Student: The target is a protein-tyrosine-phosphatase from Jeotgalibacillus: MTKNYQPLLDQHIWIGGANDAVEANTNEQIDIIFDLRSENQETNTPANRVHLPITDDAAHQDESVKQAVEKVKEAVDEKKKVYFHCSGGKNRTGTLAAALLLEYKKASTVDDAVEKAKAIRPAISPKPEMIDVLRRLYPTNA

The starting nanobody, numbered sequentially along its chain, is: DVQLQASGGGSVQAGGSLRLSCVASQNISRFPIMGWYRQVPGSQRERVALIISSLAFYAGSVEGRFTISRDNAKNSIYLQMNNLKPEDSAVYYCRATDSDSYWGQGTQVTVSS

Computed backbone of the complex, before any changes:
């Protein structure tokens, strides 16, 4: 069976789409599933699924990405395996993946981080406004 | 068999506080995932707080007002509920999860204007 989710940080972080979360959870023994979609209902969710929305709202966009990075780092610091996703694992998943590569010093610039994230998961495609978020949070391209 | 007993509910004015307790019949260290859920009549049960080991997570509607905590020595988890609002009125349930999920009996919280 071909897996449609990828490891971002071996033994700690896996990424993909919403449709791949169950497979990732089972195969990798995920401790926490972070759902990055804005729409969330806390009813009828798996016990380990946590809503961690990354928003398109310009007033809150930067903070939503920053908060998501901080929550993933907290989980990894506690030795937890995490999976994060949006719907298709392209825009918001790609944005957070690139941010984490920068945060963990696996990339030196935003462009480098996005390129490396795409090499891991070809579907990754952060929208231009998310690239702007990354440049504001990680001004290493200056 | 795992038994969970939730308590600490009651009636309070808006702006008030309550502390819910959930005591397990077994050592809670066996449960990597524990949480608090609430339900109003006619709705599905919704999660308000989750603790995975030492990491706490909250529904947006309660973040900043509610705090989940864990005391392994007392085989208990707690929910400190501050600045309560009428929309927080519900039956509150605790849940513990390992390979299976176990639910406590509900405790009623009623917040009046």
């Amino acid at each position: 069976m071909t897996k449609n989710y990828q490891p971002l940080l071996d033994q700690h972080i896996w990424i993909g789409g919403a449709n791949d979360a169950v497979e990732a959870n089972t195969n990798e023994q995920i401790d926490i599933i972070f759902d990055l979609r804005s729409e969330n209902q806390e009813t009828n969710t798996p016990a380990n699924r946590v809503h961690l929305p990354i928003t398109d709202d310009a007033a809150h966009q930067d903070e939503s990405v920053k908060q998501a990075v901080e929550k993933v780092k907290e989980a990894v610091d506690e030795k937890k395996k995490v999976y994060f996703h949006c719907s298709g694992g392209k825009n918001r998943t790609g944005t957070l993946a690139a941010a984490l590569l920068l945060e963990y010093k696996k990339a030196s610039t935003v462009d480098d981080a996005v390129e490396k994230a795409k090499a891991i998961r070809p579907a990754i495609s952060p929208k231009p406004e998310m690239i702007d978020v990354l440049r504001r949070l990680y001004p290493t391209n200056a | 068999d795992v038994q969970l007993q939730a308590s600490g509910g009651g009636s309070v004015q808006a702006g008030g506080s309550l502390r819910l307790s959930c005591v397990a019949s077994q050592n809670i260290s066996r449960f990597p995932i524990m949480g608090w859920y609430r339900q109003v009549p006619g709705s599905q049960r919704e999660r308000v707080a989750l603790i995975i080991s030492s990491l706490a997570f909250y529904a947006g509607s309660v973040e900043g007002r509610f705090t989940i905590s864990r005391d392994n020595a007392k085989n208990s988890i707690y929910l400190q509920m501050n600045n309560l609002k009428p929309e927080d009125s519900a039956v509150y349930y605790c849940r513990a999860t390992d390979s299976d999920s176990y639910w406590g009996q509900g405790t009623q919280v009623t917040v009046s204007s």

Tutor: Every structure and binding effect here is a computational prediction, not a measurement.

Student: Choose one label for the binder mutant L50->F/F57->L: beneficial, detrimental, or neutral.

Tutor: Detrimental, and predicted to be strongly so. In the starting binder's CDR2, F57 rests against the target's hydrophobic strand residues I32, F34 and V50, while L50 grazes target A47 and V50. The mutant cannot be placed reliably. Leucine may underfill that patch, or the new ring may crowd its edge. The start remains the incumbent.

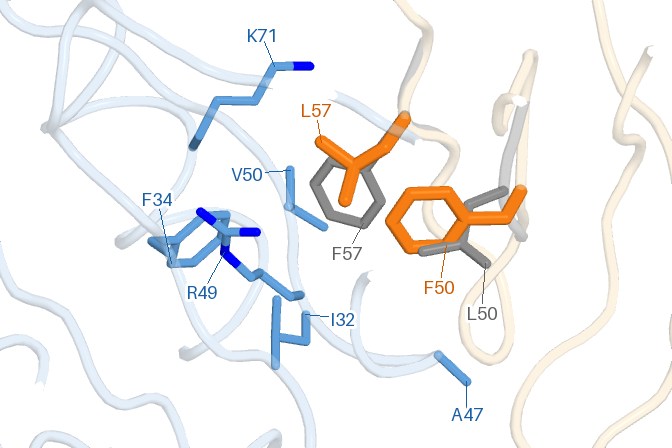
L50->F/F57->L is overlaid on the earlier pose near target I32, F34 and V50, with old side chains gray, new ones orange and target residues blue. Only one of the repeated predictions is pictured each time, with dashes for its possible hydrogen bonds; the text follows the consensus of the predictions, so the two can differ.

Student: Verdict on S54->K?

Tutor: Beneficial in the prediction, so it becomes the incumbent. In CDR2, serine's hydrogen bond to the target's helix residue E78 gives way to lysine packing against it, and binder S53 loses its hydrogen bond to target K80. A long, positive side chain plausibly suits this acidic spot.

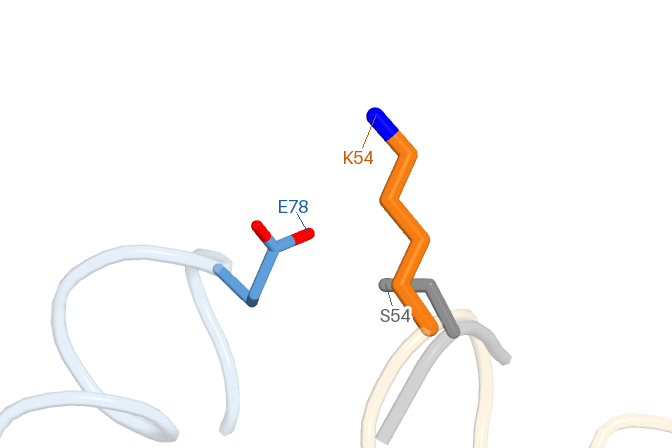
S54->K is shown beside target E78.

Student: Does K54->R/L55->F make the binder less effective?

Tutor: Yes, it is predicted to be far less effective. R54 adds a salt bridge to target E78, F55 meets the same helix residues as leucine, target E74, A75 and E78, and binder I52 gains contact with target N48. These contacts don't explain the drop, though the ring may fit the helix poorly.

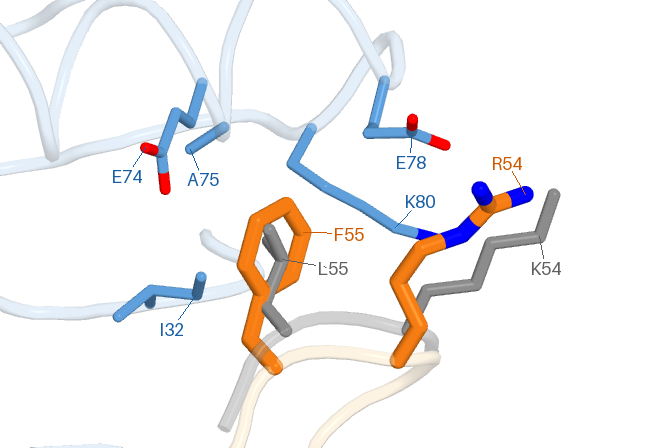
K54->R/L55->F is shown with target E74, A75 and E78.

Student: Which label fits S53->Y/L55->I?

Tutor: Detrimental, by a large computed margin. S53 in CDR2 only skims target E78 and K80, whereas tyrosine lies against target D31 and K80 and hydrogen-bonds to D31. But I55 loses target E78, and the binder's framework R47 loses its hydrogen bond to the backbone of target A47. Either swap could be responsible.

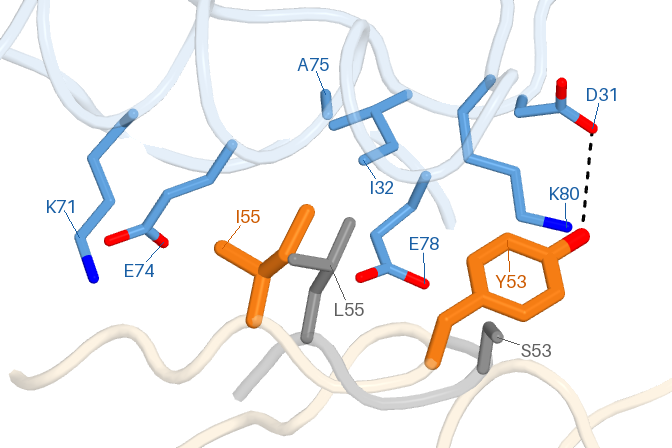
S53->Y/L55->I is shown with target D31, E74, A75, E78 and K80.

Student: Your verdict on A56->D?

Tutor: Detrimental, as modelled. This CDR2 position only brushes target K71 with either side chain. The acid forms no salt bridge with that lysine, so it may give up contact with water for little return.

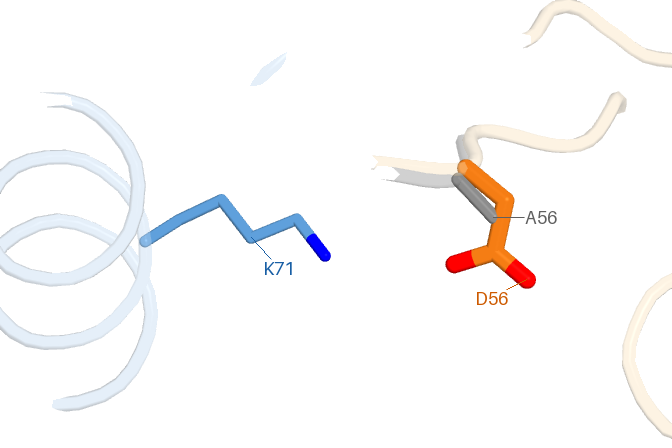
A56->D is shown near target K71.

Student: Does I52->L weaken binding?

Tutor: Yes, predicted binding is much weaker. This CDR2 residue keeps its contact with target I32 and adds target K80, so no lost contact accounts for it. Isoleucine branches closer to the backbone than leucine, and that shape may support the loop better.

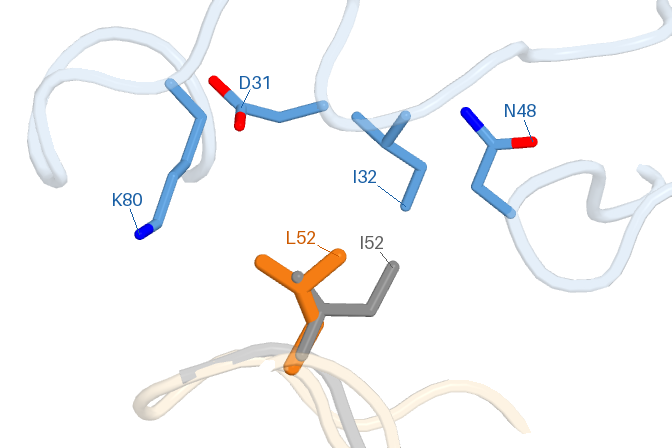
I52->L is shown with target I32 and K80.

Student: Is A56->E/R95->V beneficial, detrimental, or neutral?

Tutor: Detrimental, the prediction says. E56, like alanine, hardly reaches target K71, and in CDR3 valine gives up arginine's faint contact with target A47. Both mutants with an acid at 56 fare worse, although here the second swap may contribute.

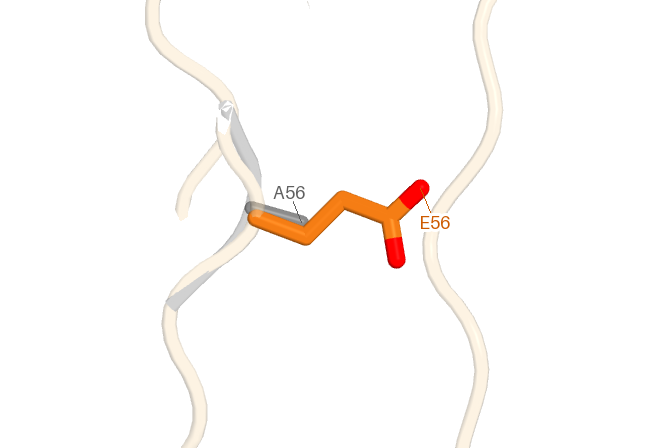
A56->E is shown with no target residue close enough to draw.

Student: Verdict on I33->N/T97->N?

Tutor: Predicted beneficial, and both swaps join K54 in the incumbent. In CDR1, I33 sits against the target's loop residues A47 and N48, which N33 only grazes. In CDR3, N97 keeps threonine's contact with target A47. The contacts offer no clear reason for the gain. Polar side chains may suit this loop, but neither swap can be credited alone.

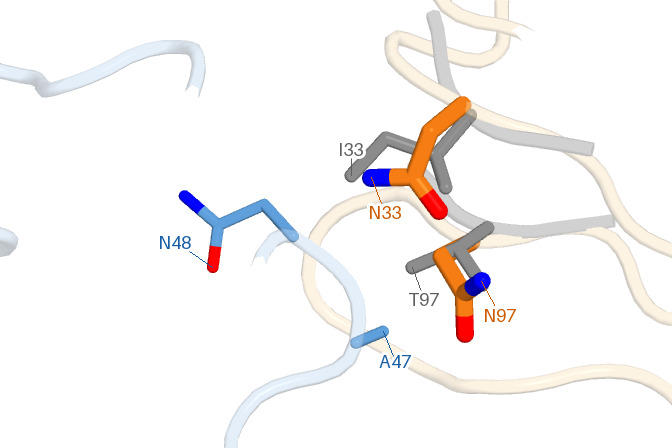
I33->N/T97->N is shown with target A47 and N48.

Student: Does L55->R/N97->D leave the binder less effective?

Tutor: Yes, far less in the prediction. The incumbent sets L55 against target E74, A75 and E78, and N97 against target A47, but the mutant has no dependable binding position. Despite the nearby glutamates, the spot around target A75 may need a nonpolar partner. The new charge at 97 could also hurt.

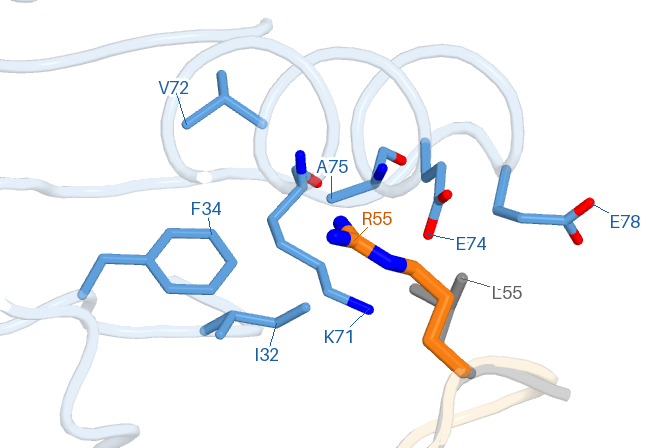
L55->R is overlaid on the earlier pose near target E74, A75 and E78.

Student: How would you label K54->Q/L55->I?

Tutor: Detrimental, as computed. Glutamine loses lysine's hold on target E78 and finds no lasting partner, while I55 still reaches target E74, A75 and E78. Losing the positive side chain is a plausible cause, but so is the altered branching at 55.

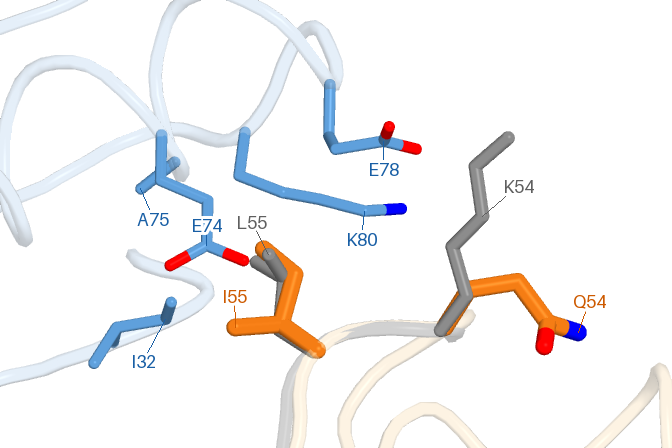
K54->Q/L55->I is shown with target E74, A75 and E78.

Student: What is the verdict on K54->R/N97->F?

Tutor: Detrimental to modelled binding. R54 trades packing for a salt bridge with target E78, F97 reaches target N48 as well as A47, and binder S53 regains its hydrogen bond to target K80. Those gains leave the result unexplained. Both mutants carrying R54 lose, though neither isolates it.

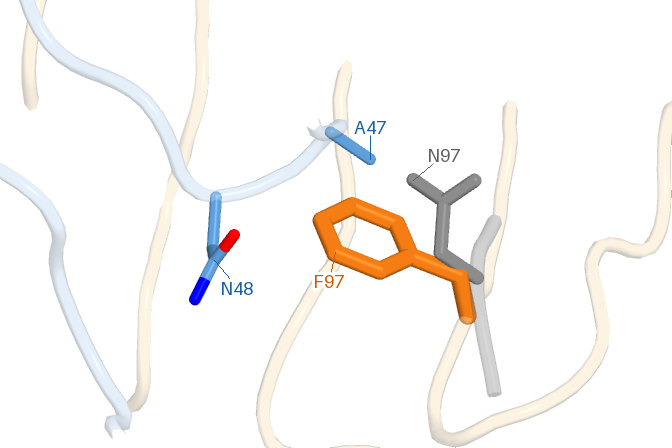
N97->F is shown with target A47 and N48.

Student: Does P32->K/F57->Y render the binder less effective?

Tutor: No, it is predicted to be more effective, and it becomes the incumbent. Binder P32 in CDR1 has no stable contact, whereas lysine lightly touches target I30 and D31. Y57 keeps an aromatic ring on target I32, F34 and V50. The gain might come from a positive charge near target D31, the removal of proline's constraint, or tyrosine's hydroxyl.

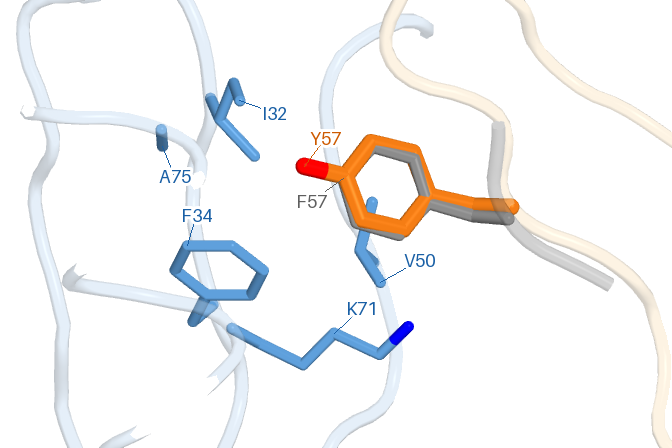
F57->Y is shown with target I32, F34 and V50.

Student: Choose a label for I52->L/R95->E.

Tutor: Detrimental, by prediction. The incumbent's I52 now contacts target I32 and K80, and leucine adds target D31. Binder position 95 stays in faint contact with target A47. Meanwhile, binder K54 loses the salt bridge it makes to target E78 in the incumbent. That may matter, and I52->L is suspect because it also hurts alone.

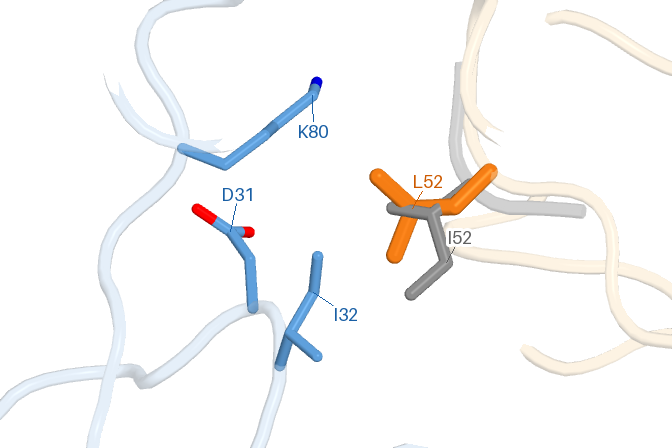
I52->L is shown with target D31, I32 and K80.

Student: Verdict on Y57->R?

Tutor: Strongly detrimental in the prediction. Tyrosine covers target I32, F34 and V50, and with arginine no trustworthy arrangement of the complex emerges. This lone swap suggests that a flexible, charged side chain cannot replace a ring on that hydrophobic patch.

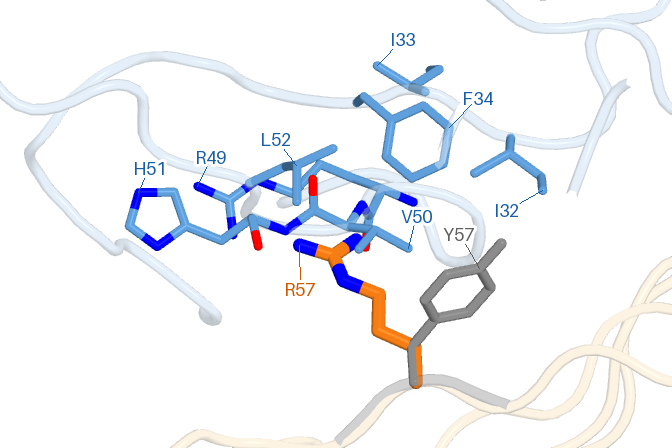
Y57->R is overlaid on the earlier pose near target I32, F34 and V50.

Student: Does L50->H reduce binding?

Tutor: Yes, computed binding falls sharply. Leucine lightly touches target A47, N48 and V50, and histidine is just as marginal against target A47, R49 and V50. Binder R47 now lies close to target R49, so repulsion between the arginines may contribute. Leucine may matter mainly by keeping its neighbours in place.

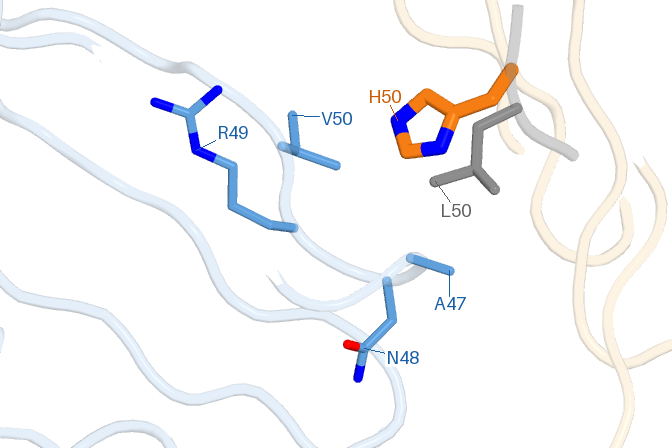
L50->H is shown with target A47, N48, R49 and V50.

Student: Which design is best overall?

Tutor: The incumbent carrying P32->K/I33->N/S54->K/F57->Y/T97->N. It is predicted to be far better than the start, with a confidently modelled interface: DVQLQASGGGSVQAGGSLRLSCVASQNISRFKNMGWYRQVPGSQRERVALIISKLAYYAGSVEGRFTISRDNAKNSIYLQMNNLKPEDSAVYYCRANDSDSYWGQGTQVTVSS

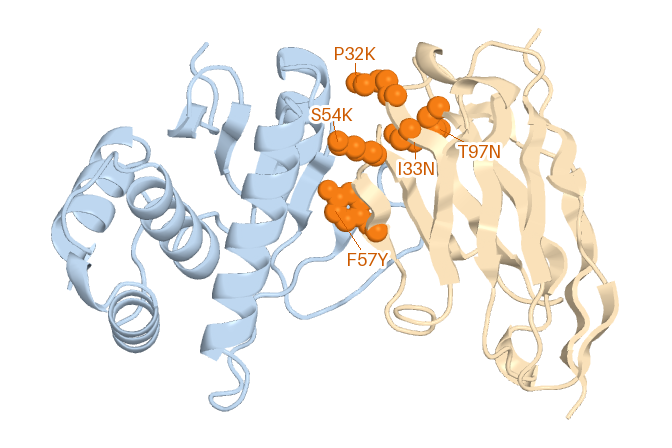
The final complex is shown with the target pale blue, the binder pale orange and the side chains that differ from the start as orange spheres.

Student: What does this target want from a binder?

Tutor: The predictions favor an interface carried by CDR2. That means an aromatic ring at 57 over target I32, F34 and V50, isoleucine at 52 against target I32 and K80, leucine at 55 on the target helix at E74, A75 and E78, and lysine at 54 pairing with target E78. The framework helps, with binder R47 hydrogen-bonding to the backbone of target A47 and R49, and binder Q44 resting on target T43. At the margins, they favor keeping binder L50, along with K32, N33 and N97, although those three gain only as parts of paired swaps.

They argue against arginine at 57, histidine at 50, leucine at 52 and aspartate at 56. Every mutant replacing binder L55 also loses, though always alongside another swap. Extra contacts alone are a poor guide here, since several mutants add them and are still predicted to bind less well.